The target is an FeS assembly SUF system protein from Bacteroidota.

Target sequence: MDENNPNQNTNTVSENYPVTEDRVIDAIRMVYDPELPVNVYDLGLIYEINITPPDEVHIVMTLTTPNCPSALTLPGEVETMVCSLPEVGKCTLEVTFDPPYTMDMMTDAAKLEMGLMY

Starting binder sequence: SEEEVERLLEEYREMLEALSEVVSSYSKEAARAGESNDEAFMELVKEIIYAMREEFLERLERLQ

Folding the sequences together gives this model.
């Protein structure tokens, strides 16, 4: 007898994609810092990506400096890009400065792009 | 002035909130209809955001 997967209730399976952290990261990488040639994720600004089933995402992020008006564009832009994912039903975002941002939080790829490593 | 900068930032946030509602509604409706070109849609959203950011940054520069 065939093994039945509980998710196979009909003949044809055309399922919505579950929200994954990798997909959320892909959306975040589309948002670049307004002053540095690095996307927000590789810059190390994303502290947490919290996924609550079935389709809610909560992002905790920081900014390189808390008092720069141009950097203050980033939270809304990140939230909007993540909300554009069809698998995301609700996206919320909070900004924190604890712990404070440091340049060591960049990925190795971003450090190489910035000339901060060899 | 700082008051003008804060008003400009609030205006930008409100525009992004409005955009976020539209893109979320559209992406869900497209998914229901079986449309699948979400990479093209996300590129369009990115282009809209960057156009809005460019306008914001130009206005910010003028307030200095």
């Amino acid at each position: 007898m065939d093994e039945n997967n509980p998710n196979q209730n009909t003949n044809t399976v055309s399922e919505n994609y579950p929200v994954t952290e990798d997909r959320v990261i892909d959306a975040i990488r589309m948002v670049y810092d307004p002053e540095l040639p690095v996307n927000v994720y590789d810059l190390g600004l994303i502290y947490e990506i919290n996924i609550t089933p079935p389709d809610e995402v909560h992002i905790v992020m920081t900014l390189t400096t808390p008092n720069c008006p141009s950097a203050l564009t980033l939270p809304g832009e990140v939230e909007t890009m993540v909300c554009s994912l069809p698998e995301v039903g609700k996206c919320t975002l909070e900004v924190t400065f604890d712990p404070p941002y440091t340049m060591d939080m960049m990925t190795d790829a971003a450090k190489l792009e910035m000339g901060l490593m060899y | 002035s700082e008051e003008e900068v804060e008003r400009l930032l609030e205006e930008y946030r409100e525009m992004l909130e409005a955009l976020s509602e539209v893109v979320s509604s559209y992406s869900k409706e497209a998914a229901r209809a079986g449309e699948s070109n979400d990479e093209a849609f996300m590129e369009l959203v990115k282009e809209i955001i960057y156009a809005m950011r460019e306008e914001f940054l130009e206005r910010l520069e003028r307030l200095q």

All structures and effects on binding described here are computed predictions, not laboratory measurements.

Problem: The starting binder is the first parent. What do E43Q, R53Y and L60Y, all in its second helix, do to binding?

Solution: Predicted affinity decreases sharply. In the parent, R53 forms a salt bridge with target E77 and a hydrogen bond to the backbone of target Y32. Y53 loses both, bonding instead to the backbone of target S70. Q43 lets go of target M30, Y60 adds contact with target L72, and the binder shifts. Losing arginine's positive charge may matter, but the mutations are not tested separately.

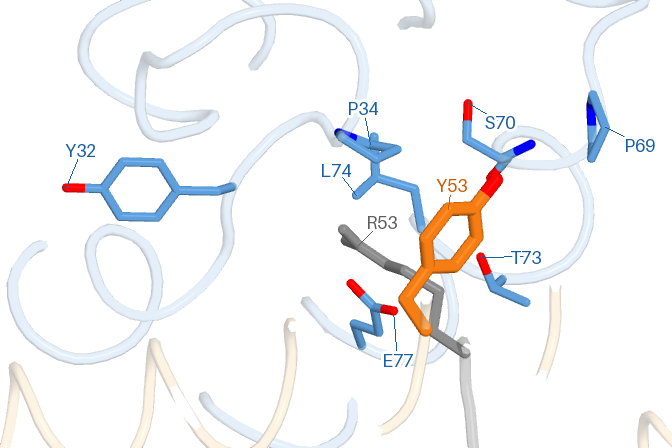
R53Y near target Y32, P34, S70 and E77, with the old side chain gray, the new one orange and target residues blue. These views use one predicted model apiece and draw its polar contacts as dashes; the text follows the consensus of the predictions, so the two can differ.

Problem: How does the parent respond to S20N and V23R in the first helix, together with R53I?

Solution: This variant is predicted to diminish binding greatly, and it has no reliable placement on the target. The parent's S20 and V23 rest against target T80 and S84, where larger side chains may not fit. Isoleucine also cannot replace the polar bonds of R53.

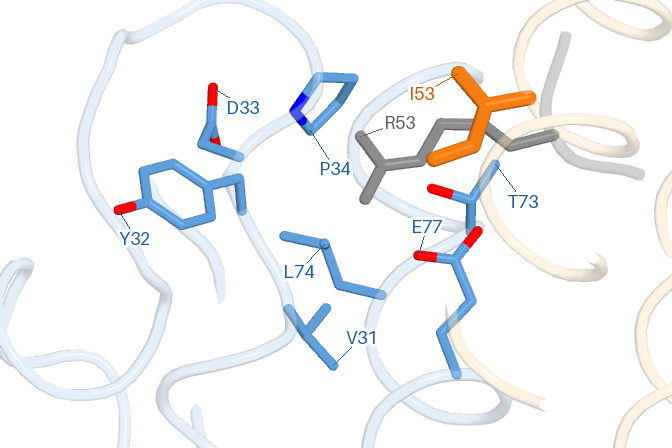
R53I laid onto the parent's pose, near target Y32, P34 and E77.

Problem: What follows from putting β-branched residues into both helices with S24V, M42I and Y50I?

Solution: Predicted affinity falls steeply, and the binding position becomes uncertain. The parent's flexible M42 lies against target A27, M30, M81 and L85, a hydrophobic patch that a shorter, stiffer isoleucine may fill poorly. Y50I removes the hydroxyl that bonds to the target backbone at M30 and Y32, while S24 had only grazed the target.

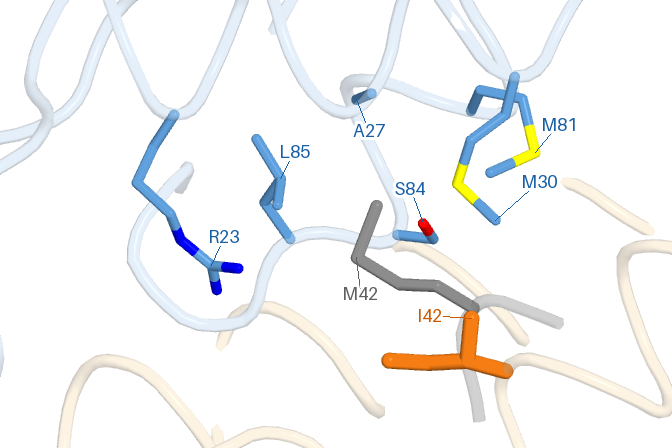
M42I laid onto the parent's pose, near target A27, M30, M81 and L85.

Problem: What happens with L16S and K28Y in the first helix and R53M in the second?

Solution: A large decrease in affinity is predicted, and the binder sits differently. S16 gives up leucine's contacts with target G76 and E77, Y28 loses the hydrogen bond to the backbone of target G89, and M53 ends up against target P75, G76, E79 and L93. Removing these anchors together plausibly undoes the original arrangement.

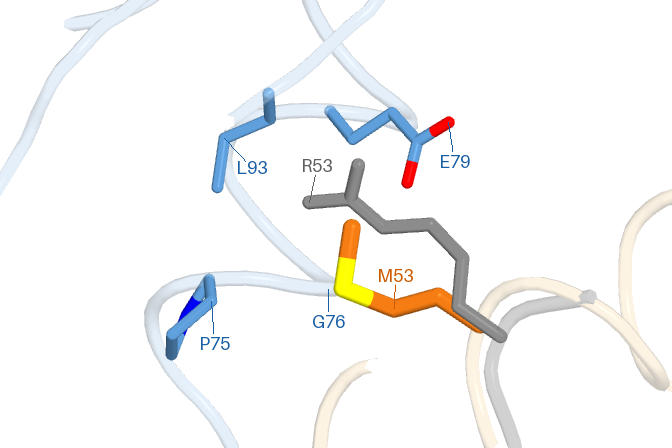
R53M with the parent laid onto the new pose, near target P75, G76, E79 and L93.

Problem: How do K46Q, M52I and E54R, all in the second helix, affect binding?

Solution: They are predicted to diminish it. Q46 keeps lysine's contact with target M30 and even adds a hydrogen bond to its backbone. Positions 52 and 54 make no lasting contact before or after, so the contacts do not explain the loss.

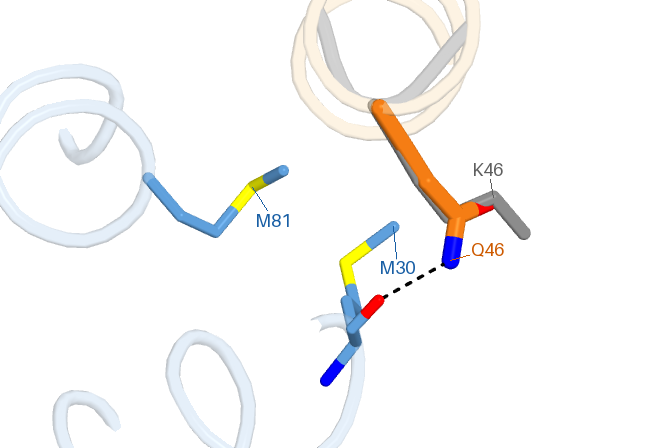
K46Q beside target M30 and M81.

Problem: Consider L16V and K28S in the first helix, with F56Q in the second. Which way does affinity move?

Solution: Predicted affinity decreases greatly, with no dependable model of the complex. In the parent, L16 covers target G76, K28 reaches the backbone of target G89, and F56 leans on target T73. Glycine has no side chain, so covering it may take leucine's reach. The other replacements give up length or an aromatic face.

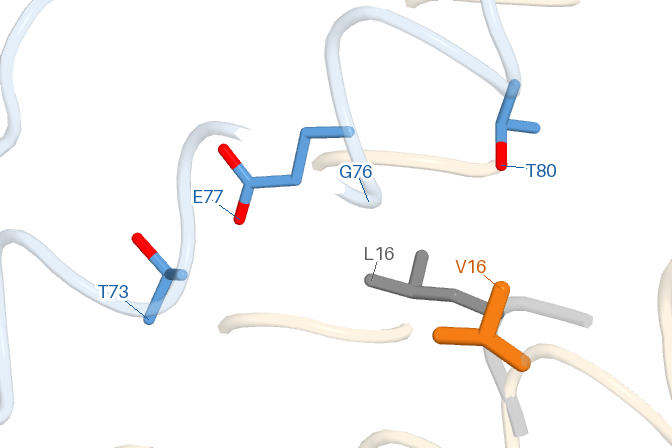
L16V laid onto the parent's pose, near target G76, E77 and T80.

Problem: What about the chemically conservative set L16I, S27T and M42I, spread over both helices?

Solution: The variant is predicted to diminish binding. I16 still touches target G76 but loses E77. T27 leaves target P86, and I42 keeps target M30 and gains S84 but loses A27, M81 and L85. The salt bridge from binder D38 to target R23 also disappears. Side-chain shape seems to matter even when hydrophobicity is preserved.

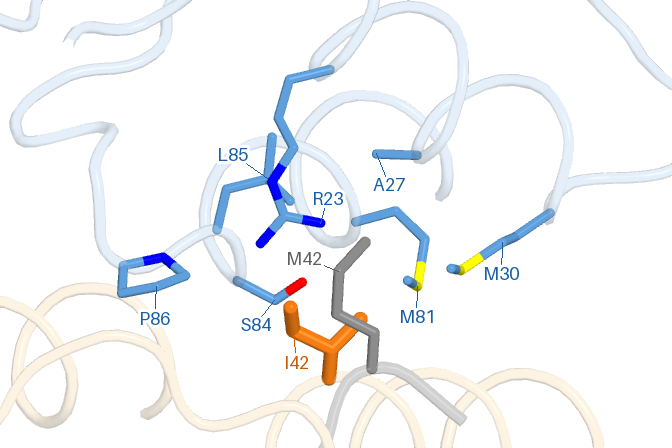
M42I among target A27, M30, M81, S84 and L85.

Problem: What is the effect of shortening side chains in the second helix with V45A and R53N?

Solution: Predicted affinity drops heavily, and the binder cannot be placed with certainty. Alanine probably leaves a gap where V45 meets target M81 and S84. Asparagine is polar, but lacks the length and charge with which R53 engages target E77.

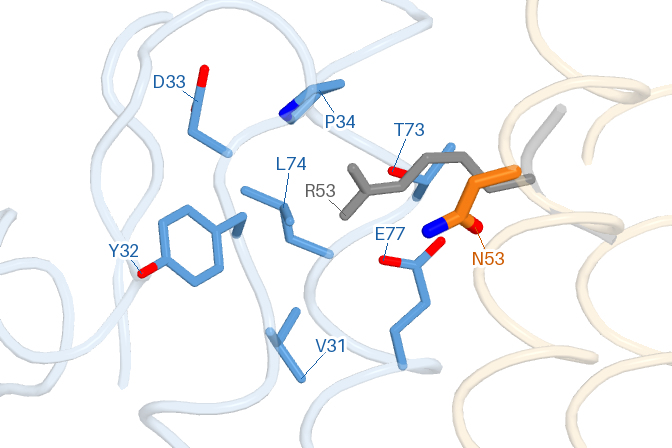
R53N laid onto the parent's pose, near target Y32, P34 and E77.

Problem: How does the second helix take M42N and F56W?

Solution: The pair is predicted to diminish binding severely, leaving its geometry in doubt. Asparagine would bring a polar amide to the hydrophobic patch around target M30 and M81. Tryptophan may be too bulky where F56 meets target T73. Either could be responsible.

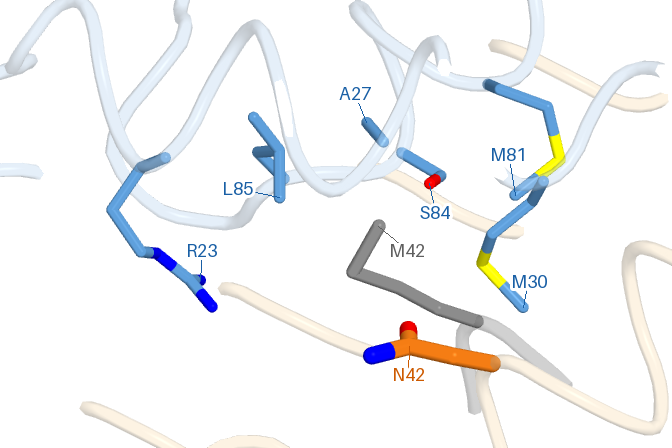
M42N near target A27, M30, M81 and L85.

Problem: What results from K46Q, I49D and L60A along the second helix?

Solution: A large loss of affinity is predicted, without a trustworthy bound structure. The parent's I49 sits against target E77, T80 and M81, so aspartate would probably bury a negative charge beside another one. A60 also has less reach than the leucine touching target P69, and K46Q alters the side chain beside target M30.

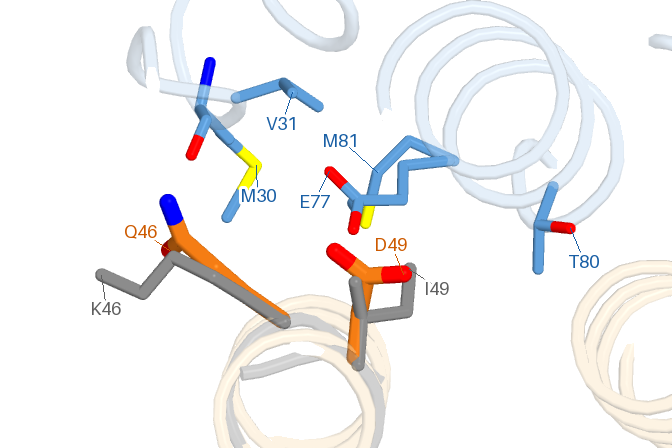
I49D and K46Q laid onto the parent's pose, near target M30, E77, T80 and M81.

Problem: Suppose the second helix receives larger side chains through E43Y, K46R and R53W. What happens?

Solution: Predicted affinity decreases markedly, and no placement is convincing. The parent's E43 and K46 both touch target M30, where extra bulk may crowd the surface. Tryptophan cannot reproduce the salt bridge between R53 and target E77.

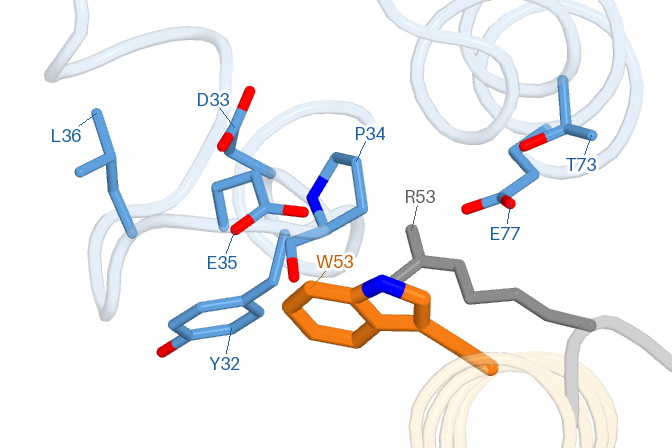
R53W near target Y32, P34 and E77.

Problem: What do L9H in the first helix and S36F in the connecting loop do?

Solution: They are predicted to boost binding, and this variant becomes the parent. H9 retains leucine's contact with target L72 and adds a hydrogen bond to the backbone of target P69. F36 lies against target P86, whereas serine had no lasting partner, and aromatic rings generally pair well with proline. Binder K28 now also touches P86 and bonds to the backbone of target V88. Both mutations may contribute.

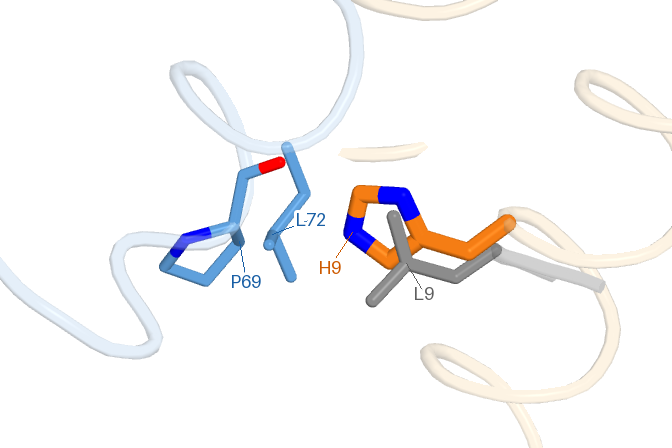
L9H beside target P69 and L72.

Problem: On this parent, how do A33Q in the first helix, F36M in the loop and V45F in the second helix fare?

Solution: Predicted affinity decreases substantially. Q33 stays clear of the target, M36 touches target Y17 as well as P86, and F45 spreads from target M81 to T80 and S84. However, binder L16 loses its backbone hydrogen bond to target T80, and binder L19 loses contact with that residue. The large ring may wedge the first helix away.

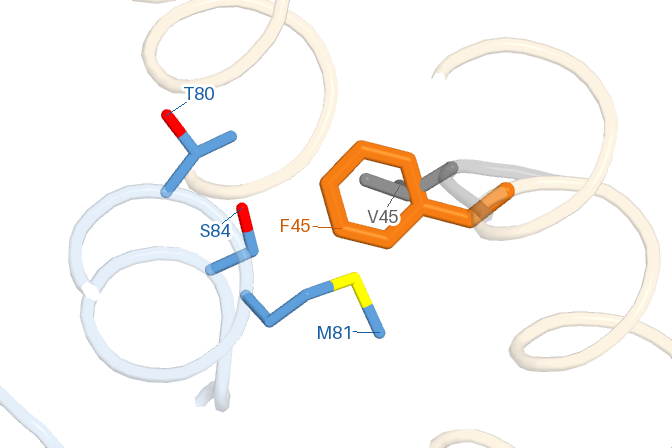
V45F against target T80, M81 and S84.

Problem: What comes of combining S27W in the first helix with F36V and R53Y?

Solution: Binding is predicted to diminish greatly, and the binder's position is unresolved. The parent's small S27 bonds to the backbone of target S84 and touches P86, a spot that may not admit tryptophan. V36 gives up the ring beside target P86, and Y53 lacks the charge that pairs with target E77.

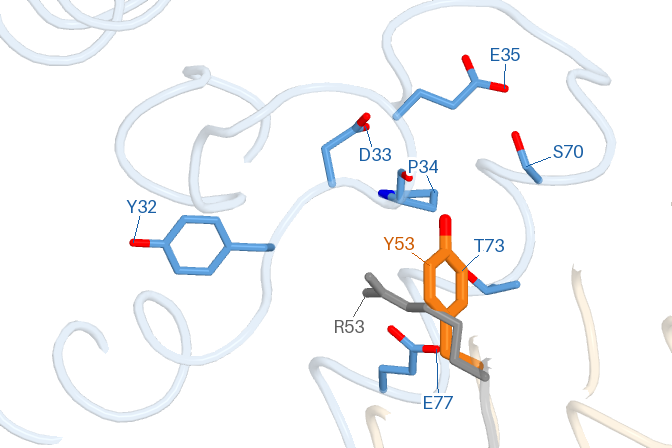
R53Y laid onto the parent's pose, near target Y32, P34 and E77.

Problem: What happens with A31V in the first helix and F41H and Y50L in the second?

Solution: Predicted affinity increases, making this variant the parent. V31 keeps contact with target P86 and extends to E15. H41 stays against target S84 and adds hydrogen bonds to its side chain and backbone, which phenylalanine's ring cannot make. L50 abandons tyrosine's bonds to the target backbone at M30 and Y32, so these appear dispensable here, although no mutation can be credited alone.

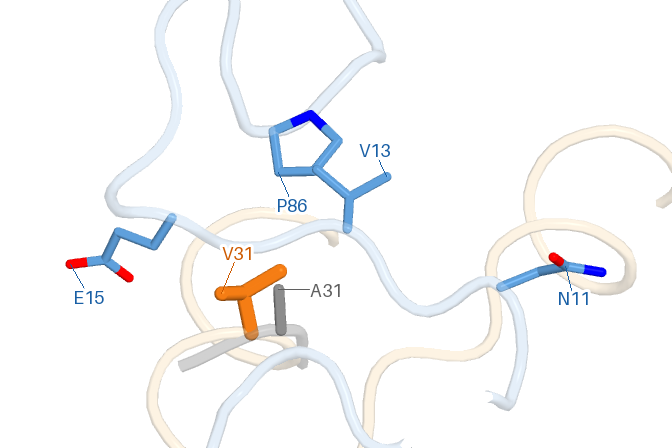
A31V near target V13, E15 and P86.

Problem: How does exchanging charges with R7A in the first helix and E58R in the second affect this parent?

Solution: Predicted affinity is essentially unchanged, and the parent is retained. Neither position holds a contact with the target before or after, which probably explains the tolerance.

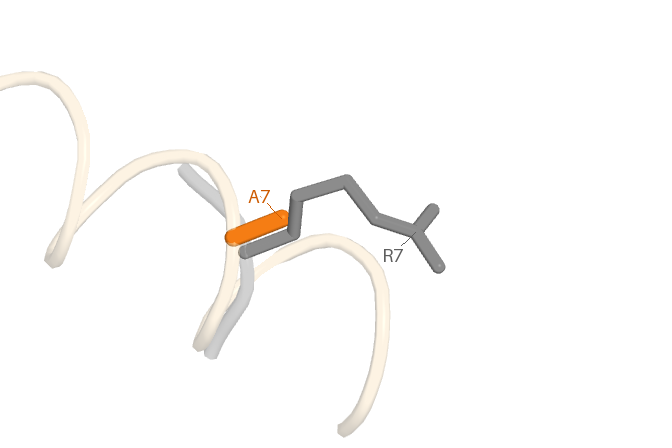
R7A, with no target residue close enough to be drawn.

Problem: What do H41S and R53L in the second helix do?

Solution: They are predicted to diminish binding sharply, and the modelled complex is unreliable. Serine may be too short to reproduce histidine's bonds to target S84. Leucine cannot form arginine's bonds to target E77 and the Y32 backbone.

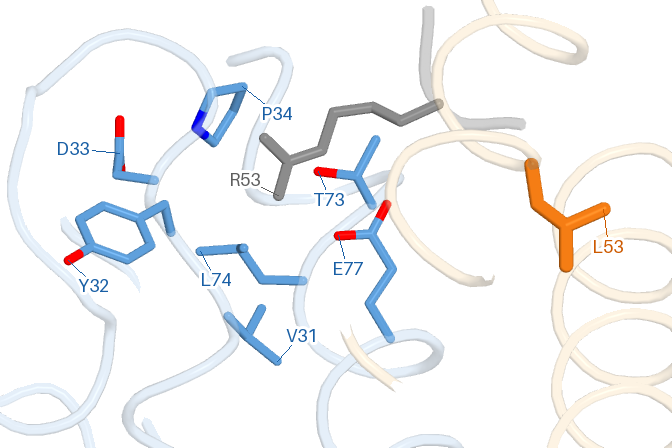
R53L laid onto the parent's pose, near target Y32, P34 and E77.

The best design carries L9H, A31V, S36F, F41H and Y50L. It is predicted to bind more strongly than the starting binder, and its interface is modelled with confidence.

Final binder sequence: SEEEVERLHEEYREMLEALSEVVSSYSKEAVRAGEFNDEAHMELVKEIILAMREEFLERLERLQ

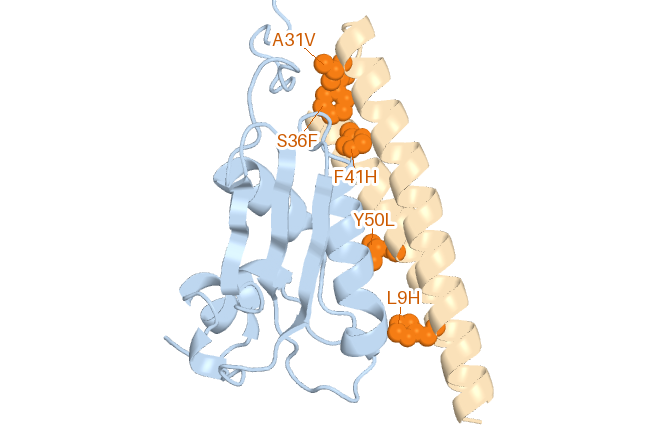
The final complex, with the target pale blue, the binder pale orange and side chains that differ from the start as orange spheres.

The predictions favor a closely fitted, largely hydrophobic center. Binder L16 covers target G76, M42 lies against target A27 and M30, V45 meets target M81, and I49 meets target E77 and T80. Polar bonds flank this center, with binder R53 and Y12 engaging target E77 and binder D38 pairing with target R23. Every variant replacing R53 has much lower predicted affinity, though each also carries other mutations.

The predicted gains come with changes around this center: histidine at binder position 9 for the target backbone around P69 and L72, histidine at 41 for target S84, and V31 and F36 against target P86. The predictions argue against shortened or β-branched side chains at binder positions 16 and 42, a negative charge at 49, bulky rings at 27 and 45, and loss of the long, positively charged side chain at 53.